The target, a nucleotidyltransferase domain-containing protein from Desulfobulbus sp.: MNDRLLSASGLNVVALDLLRETLAATPMLRRAWLFGSRAKGTARSNSDIDIAVEGLTQSLAVESLRDRLNELPLPYVVDVQSLENIKNAKLSEHISRCGLLLFEGKRDLRDTAV

The starting design, a 76-residue minibinder: SRRRRRRRAIRLLRRALRRLRRFRNRKRVEYREYSSAEPPTPESRDDAEEALGKVERTGAKIEEVEAELARLERLL

Here is the predicted structure of the unmutated complex.
């Protein structure tokens, strides 16, 4: 999950841990992918952290996560996209080809949603 | 209550709009900078295209959130 994230992203272990803690605390989130320049290995020092998430499709949920990620004590802006809601084929293709898995929740059968 | 949940959603979405507008403005500035690079390079063109995509996607999200806010505000 790991050597390519560190080498390509320009993010250190502390930053990755903070992102992952927030993602793990997010209900219904199944997976999160790093994309954009940090996934391609072309990031500048101040490049955004671009994250595509699976399992969150509602605006309120996506914006709530964006808000929490941007409140982390990191010198980066975090952009969040719902993978299921992406309409731009070039963006979807980029994420499929270049996305780096940042977080994966357990397949959750404990959640007996009513 | 439904009224309490709606008020919370309105506050969160208003905060989201402020953040989204700032982000779009930053990407507009980046787009202008990257598209003006001399000499132009494949890298500066890629960076400009990425910034423009973020401007466009964020604009669409802003409109979506504005519509949802208006709907919730009418229900109060």
């Amino acid at each position: 999950m790991n050597d390519r994230l560190l080498s390509a992203s320009g993010l250190n272990v502390v930053a990755l841990d903070l992102l992952r803690e927030t993602l793990a605390a997010t209900p219904m989130l199944r997976r999160a992918w790093l994309f954009g320049s940090r996934a391609k290995g072309t990031a500048r020092s101040n490049s955004d952290i671009d994250i595509a998430v699976e399992g969150l499709t509602q605006s309120l949920a996506v914006e709530s996560l964006r808000d929490r990620l941007n409140e982390l004590p990191l010198p980066y802006v975090v952009d969040v996209q719902s993978l299921e809601n992406i309409k731009n084929a070039k963006l979807s293709e980029h994420i499929s080809r270049c996305g780096l898995l940042l977080f994966e929740g357990k397949r959750d059968l404990r959640d007996t949603a009513v | 209550s439904r009224r309490r949940r709606r008020r919370r959603a309105i506050r969160l979405l208003r905060r989201a709009l402020r953040r989204l507008r700032r982000f779009r403005n930053r990407k507009r500035v980046e787009y202008r900078e990257y598209s003006s690079a001399e000499p132009p390079t494949p890298e500066s063109r890629d960076d400009a295209e990425e910034a423009l995509g973020k401007v466009e996607r964020t604009g669409a999200k802003i409109e979506e959130v504005e519509a949802e806010l208006a709907r919730l505000e009418r229900l109060l």

The binder laid two helices across a highly charged site. On the target, a helical stretch presented Leu60, Glu63, Arg66 and Asp67, while nearby strands and loops held Arg44, Val77 and an acidic cluster of Asp48, Asp50 and Asp79. All structures and outcomes here were computed, and none was measured in a lab. Each variant was built on, and compared with, the best design so far, called the reference.

## Arg26Met and Glu64Phe

In the binder's first helix, Arg26 had no steady partner, while Glu64, in the second, hydrogen-bonded to the target's Ser59. The variant carrying Arg26Met and Glu64Phe was predicted to bind far worse. The methionine rested on the target's Val77 and the phenylalanine on its Ser59, while packing against its Leu60 and Asp67 thinned. Covering a hydroxyl with a nonpolar ring may have been costly, but the two replacements could not be judged separately.

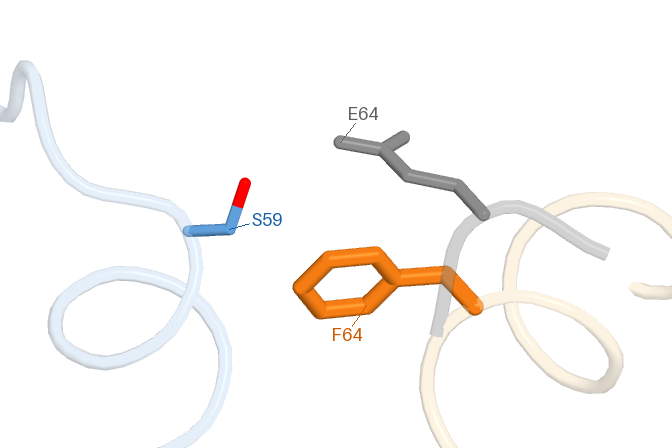
Glu64Phe beside the target's Ser59, with the old side chain gray, the new one orange and the target residue blue. Here and below, any dashes link polar atoms that lie close in one sampled model; the text goes by what most predictions agree on, which may be fewer bonds.

## Arg26Leu

Arg26Leu changed only the unpartnered arginine, and predicted binding stayed about level. The leucine merely grazed the target's Val77. Arginine thus seemed dispensable here, which cast suspicion on Glu64Phe in the previous variant without clearing the methionine.

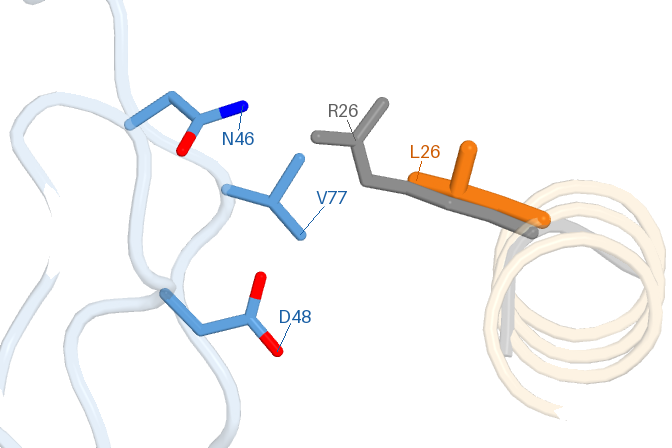
Arg26Leu with the target's Asn46, Asp48 and Val77.

## Leu20Asn and Val29Ala

Leu20Asn replaced a first-helix leucine lying against the target's Arg66, and Val29Ala shortened a residue of the same helix with no lasting target contact. Together they were expected to help, and this variant became the reference.

The asparagine hydrogen-bonded to the target's Glu63 and Arg66, while the alanine stayed out of contact. The binder's Arg57 also gained a salt bridge to the target's Asp50 and packing on its Phe35 and Gln81, though some contacts elsewhere disappeared. An amide plausibly suited these charged surroundings better than leucine, but neither replacement was tested alone.

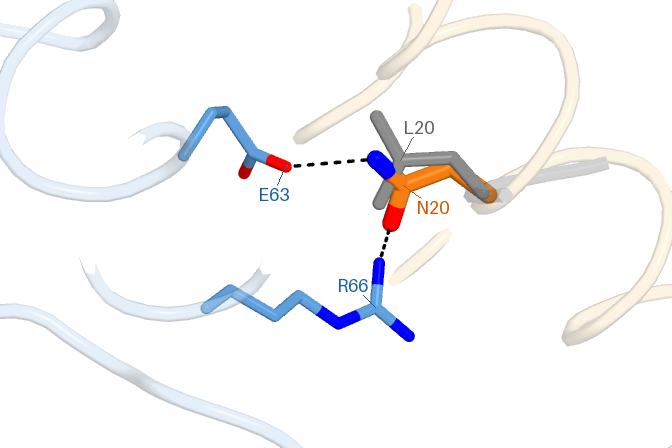
Leu20Asn with the target's Glu63 and Arg66.

## Arg57Tyr and Glu64Tyr

In the second helix, Arg57 now formed salt bridges with the target's Asp50 and Asp79 and leaned on its Phe35 and Gln81, while the binder's Glu64 only brushed the target's Ser59. Arg57Tyr with Glu64Tyr was expected to hurt greatly. The new Tyr57 met the target's Gln81 and Leu91, and the other tyrosine met its Ser59. Losing a positive charge beside the acidic cluster was a likely cause, although a ring at position 64 was again a suspect.

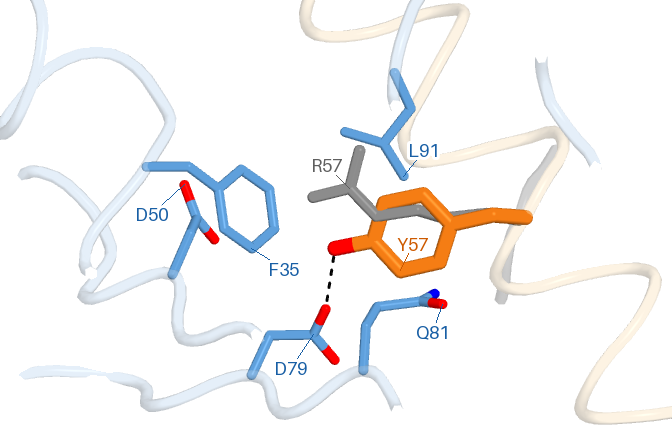
Arg57Tyr among the target's Phe35, Asp50, Asp79, Gln81 and Leu91.

## Phe23Leu

Phe23Leu removed a first-helix ring that lay across the target's Asp48, Val77 and Asp79. This variant was predicted to bind worse. The leucine made only glancing contacts, and the binder's Arg57 lost its salt bridge to the target's Asp79. The broad, flat ring probably covered this surface in a way that a smaller, branched side chain could not.

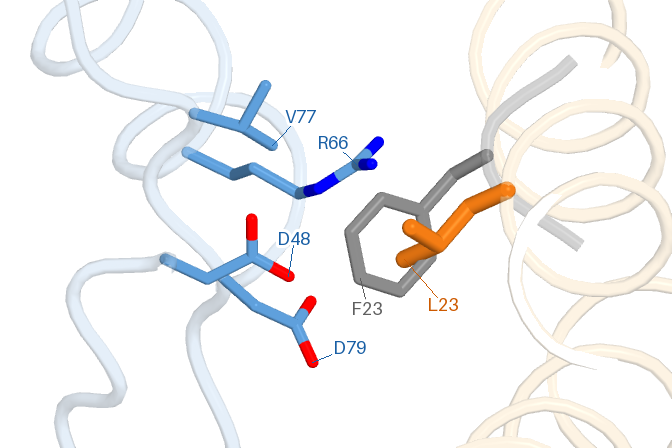
Phe23Leu with the target's Asp48, Arg66, Val77 and Asp79.

## Ala16Tyr and Tyr34Asp

Within the first helix, Ala16 sat against the target's Glu63, and Tyr34 skimmed its Arg44. Combining Ala16Tyr and Tyr34Asp gave far worse predicted binding. The binder could no longer be placed reliably, so there were no new contacts to explain the result. One possibility was that tyrosine could not fit where alanine had approached the target closely.

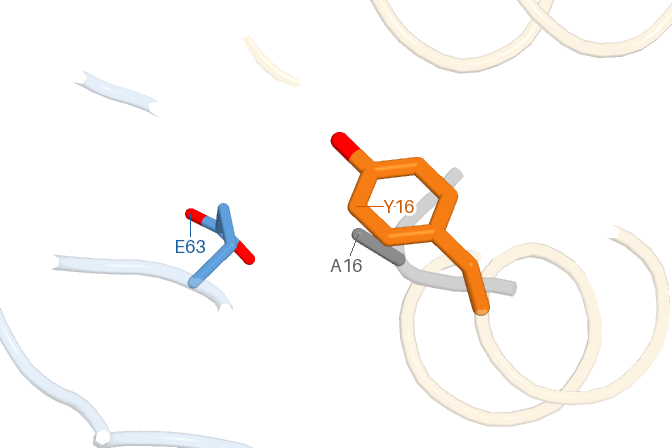
Ala16Tyr with the target's Glu63.

## Asp47Tyr and Arg57Lys

Asp47Tyr and Arg57Lys altered two second-helix residues that made salt bridges, the aspartate to the target's Arg44 and the arginine to its Asp50 and Asp79. The pair was expected to hurt badly. The tyrosine lay against the target's Arg44, and the lysine still reached its Asp79 and Gln81 but missed its Asp50 and Phe35. Each replacement gave up a charge pair, so either could have contributed.

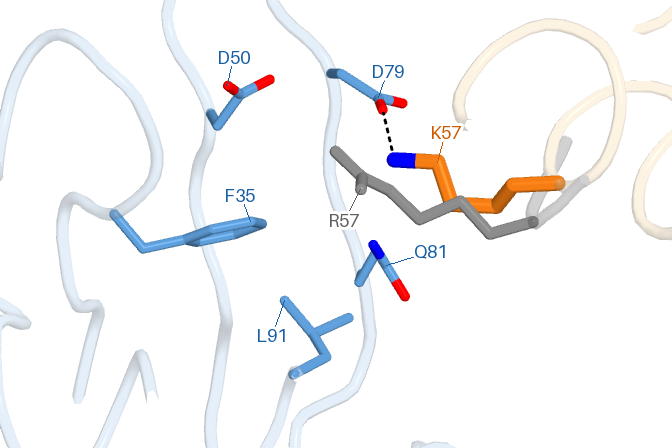
Arg57Lys among the target's Phe35, Asp50, Asp79, Gln81 and Leu91.

## Ala9Gly

Early in the first helix, Ala9Gly removed a methyl group that touched the target's Leu60. Predicted binding hardly moved, and the alanine was kept. Glycine scarcely reached that leucine, suggesting that this small contact contributed little.

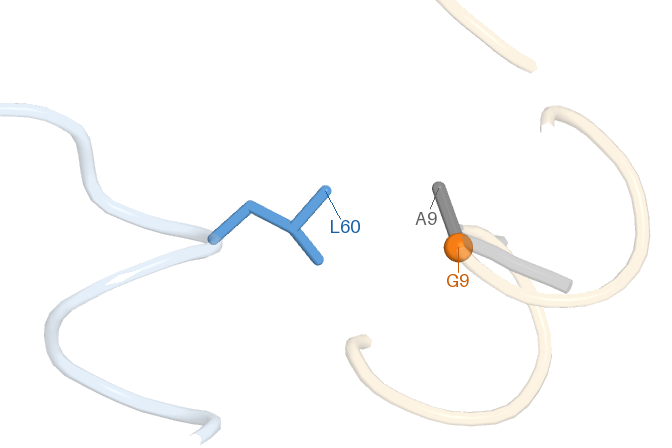
Ala9Gly beside the target's Leu60.

## Lys61Arg

The second helix's Lys61 paired with the target's Glu63 and Asp79, hydrogen-bonded to the backbone of its Val80 and lay near its Arg66. With Lys61Arg, the design was predicted to bind better, and it became the new reference.

The arginine kept the salt bridge to the target's Asp79 and packed against its Arg66, giving up the lysine's other partners. Meanwhile, the binder's Arg57 traded the target's Phe35 and Asp50 for its Leu91. Flat guanidinium groups can stack despite their like charges, especially with an acid nearby, which may explain the gain.

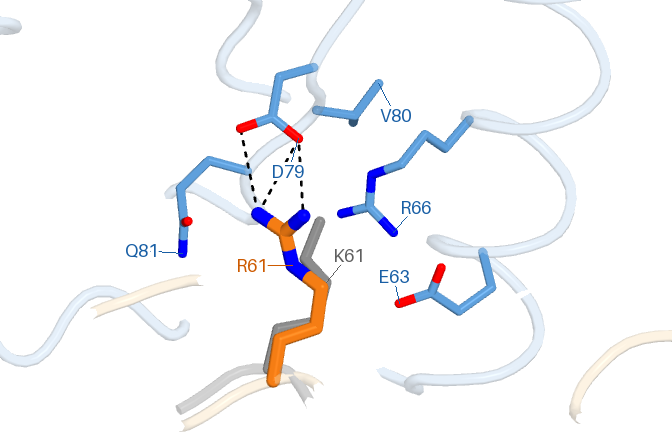
Lys61Arg with the target's Glu63, Arg66, Asp79, Val80 and Gln81.

## Asn20Asp

Asn20Asp put an acid in place of the amide that hydrogen-bonded to the target's Glu63. The replacement was expected to hurt. The hydrogen bond vanished, leaving two negative charges close together. Since the shapes were nearly identical, repulsion and the missing hydrogen-bond donor were the likely reasons.

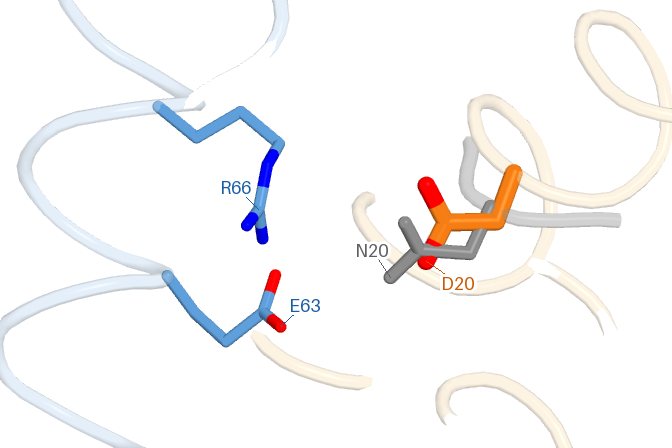
Asn20Asp with the target's Glu63 and Arg66.

## Glu49Trp

In the second helix, Glu49 formed a salt bridge with the target's Lys90. Glu49Trp made no appreciable difference to predicted binding and was not adopted. The tryptophan found no steady partner, so the lost bridge was probably worth little, as is common for charge pairs exposed to water.

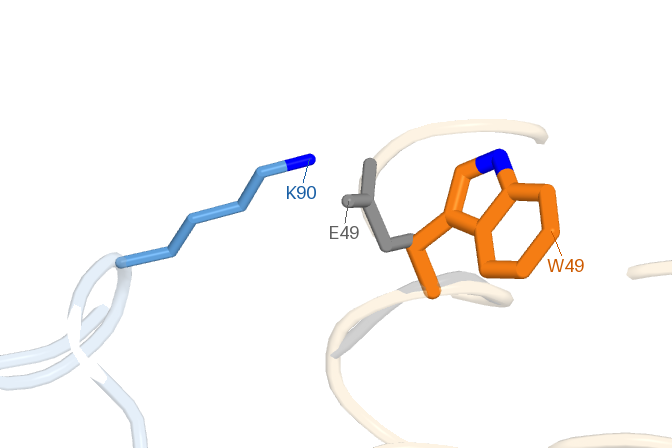
Glu49Trp with the target's Lys90.

## Leu13Asn and Arg61His

Leu13Asn changed a first-helix residue resting on the target's Leu60, and Arg61His changed the partner of its Arg66 and Asp79. The result was predicted to bind far worse. Both new side chains made only faint contact, and the salt bridge was gone. The binder's Ala9 and Leu12 also lost packing against the target's helix, so the interface may have loosened in both regions.

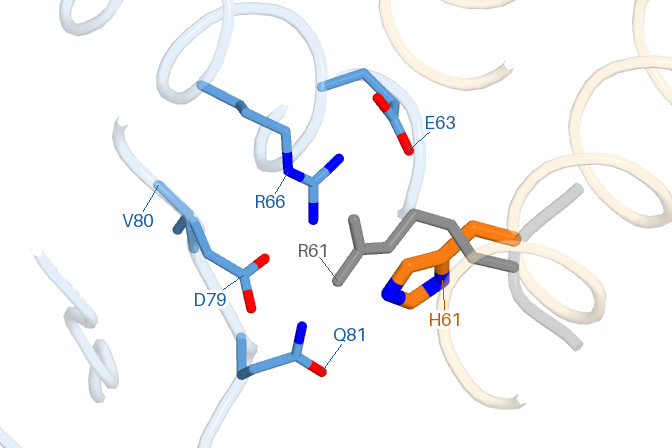
Arg61His with the target's Glu63, Arg66, Asp79, Val80 and Gln81.

## Asn20Leu and Arg61Trp

Asn20Leu restored the original leucine where asparagine had bonded to the target's Glu63, while Arg61Trp replaced the arginine paired with its Asp79. This combination was expected to hurt severely. The leucine returned to the target's Arg66, and the tryptophan touched its Ser59, Val62 and Asn85 and hydrogen-bonded to its Glu63. Apparently the new contacts could not make up for the polar ones they displaced.

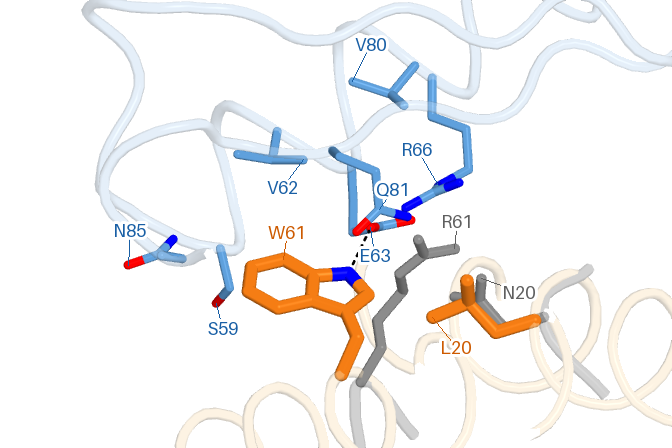
Arg61Trp and Asn20Leu with target residues including Ser59, Val62, Glu63, Arg66 and Asn85.

## Phe23Arg and Arg61Tyr

The binder's Phe23 covered the target's Asp48, Val77 and Asp79, the last of which also engaged the binder's Arg61. After Phe23Arg and Arg61Tyr, predicted binding was far worse. The new arginine formed salt bridges across the acidic cluster, and the tyrosine hydrogen-bonded to the target's Glu63 and Arg66, while the binder's Asn20 lost its hydrogen bond. Attractive as the new bridges looked, they seemingly did not repay the combined losses.

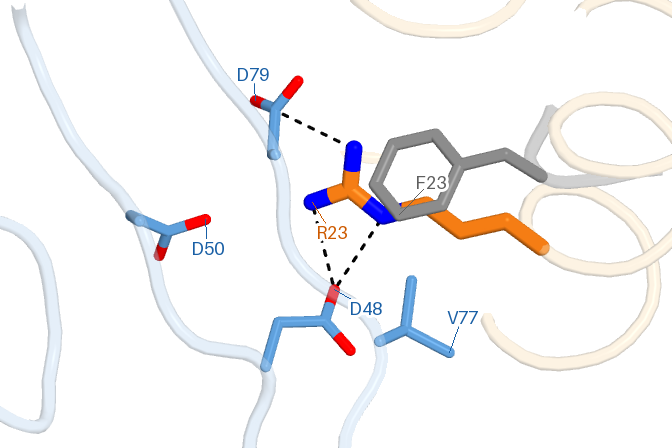
Phe23Arg with the target's Asp48, Asp50, Val77 and Asp79.

## Arg61His

This time Arg61His came alone, replacing the arginine that met the target's Arg66 and Asp79. The variant was predicted to bind far worse. Histidine hydrogen-bonded to the target's Arg66 and Gln81 but made no salt bridge, probably because it is shorter and mostly neutral. Losing this arginine could therefore have explained much of the damage in the paired variants that also removed it.

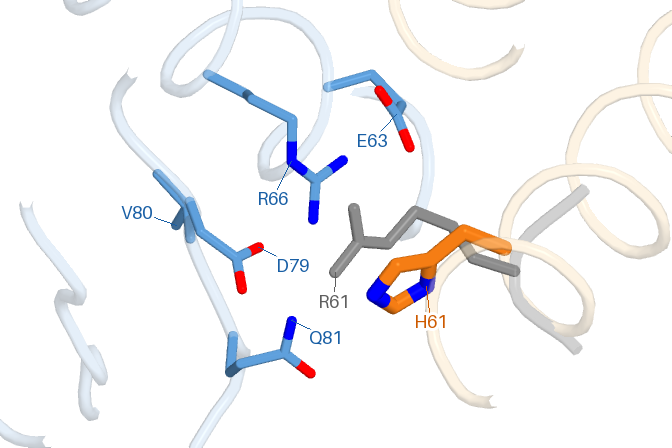
Arg61His among the target's Glu63, Arg66, Asp79, Val80 and Gln81.

## Tyr34Arg

Late in the first helix, Tyr34 leaned on the target's Arg44. Tyr34Arg was expected neither to help nor to hurt, and the reference stood. The replacement brought two positive charges together, perhaps tolerably because both side chains were flexible and open to water.

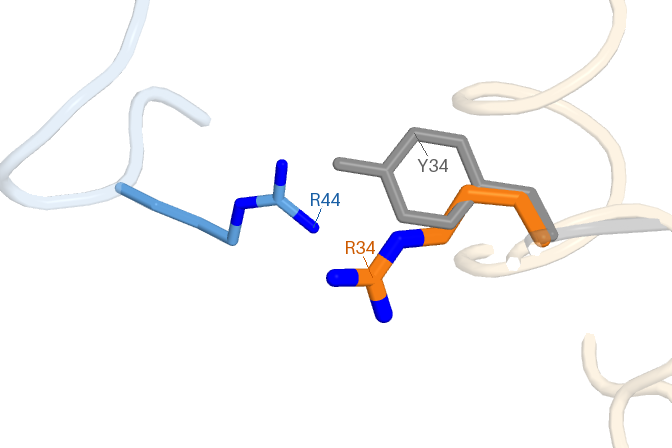
Tyr34Arg beside the target's Arg44.

## Arg15Tyr and Arg26Thr

Along the first helix, Arg15 formed a salt bridge with the target's Asp67, and Arg26 just reached its Val77. Arg15Tyr with Arg26Thr left predicted binding essentially unchanged, and neither was carried forward. The tyrosine settled against the target's Asp67, while the threonine had no regular contact. The binder's Arg19 also paired with that aspartate and may have made the lost bridge redundant.

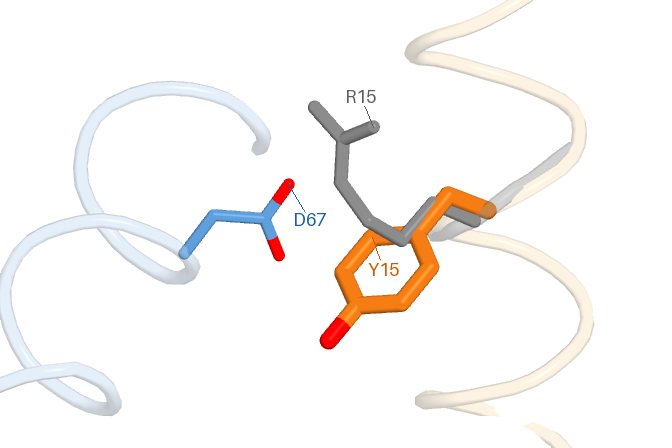
Arg15Tyr beside the target's Asp67.

## Lys27Arg

Lys27Arg changed a first-helix lysine paired with the target's Asp48. The variant was predicted to bind about as well as the reference, so lysine stayed. Arginine made the same salt bridge, although the binder's Phe23 slipped off that aspartate. Either positive side chain seemed adequate here.

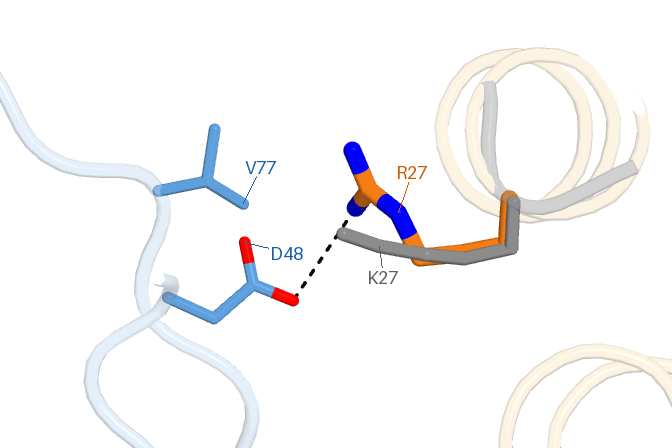
Lys27Arg with the target's Asp48 and Val77.

## Ala9Leu and Arg19Gln

In the first helix, Ala9 touched the target's Leu60, while Arg19 bridged to its Asp67 and lay against its Asn70. Ala9Leu and Arg19Gln together were expected to hurt. The leucine kept the alanine's contact, the glutamine offered only a hydrogen bond to the aspartate, and the binder's Leu12 came away from the target's Glu63. The lost charge pair, the extra bulk or both could have been responsible.

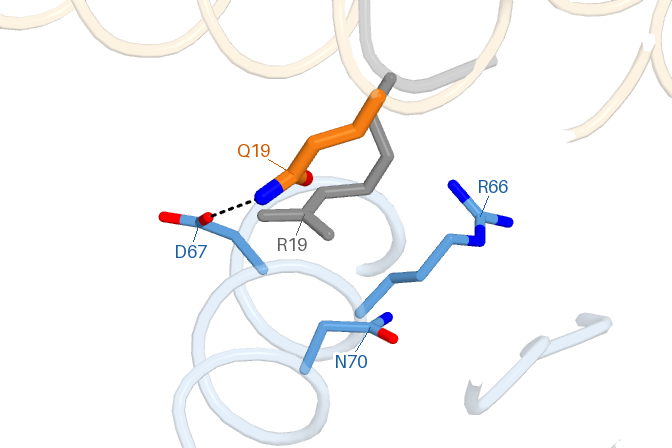
Arg19Gln with the target's Arg66, Asp67 and Asn70.

## What the target favored

The best design carried Leu20Asn, Val29Ala and Lys61Arg. It was predicted to bind far better than the starting design, with a confidently modelled interface.

Its sequence: SRRRRRRRAIRLLRRALRRNRRFRNRKRAEYREYSSAEPPTPESRDDAEEALGKVERTGARIEEVEAELARLERLL

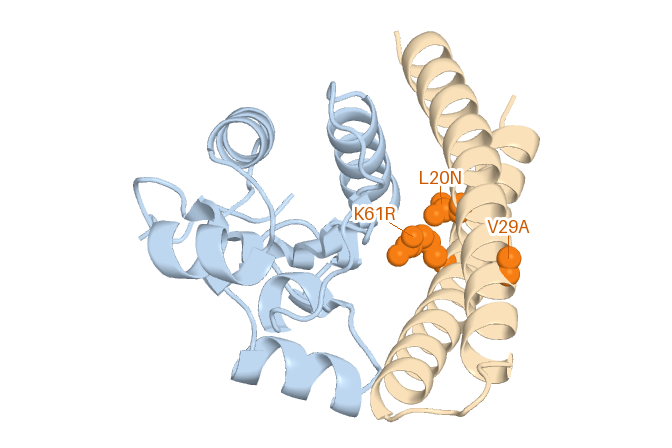
The whole final complex, with the target pale blue, the binder pale orange and side chains that differ from the start as orange spheres.

The predictions pointed most clearly to three binder positions. At 61 they favored a long, positive side chain reaching the target's Asp79, with arginine ahead of lysine. At 20 they favored a neutral amide able to donate a hydrogen bond to the target's Glu63. At 23 they favored an aromatic ring over the target's Asp48, Val77 and Asp79.

Paired replacements gave weaker support for keeping the binder's Leu13 nonpolar, Ala16 small, and Arg19, Asp47 and Arg57 as they were. Binder positions 15, 26, 34 and 49 accepted quite different side chains, 9 accepted glycine, and 27 took either lysine or arginine.

The predictions argued against an acid at 20, leucine at 23 and histidine at 61, and less certainly against larger rings at 61 or 64. Overall, they favored matching side chains to the target's local charge and shape over simply adding bulk.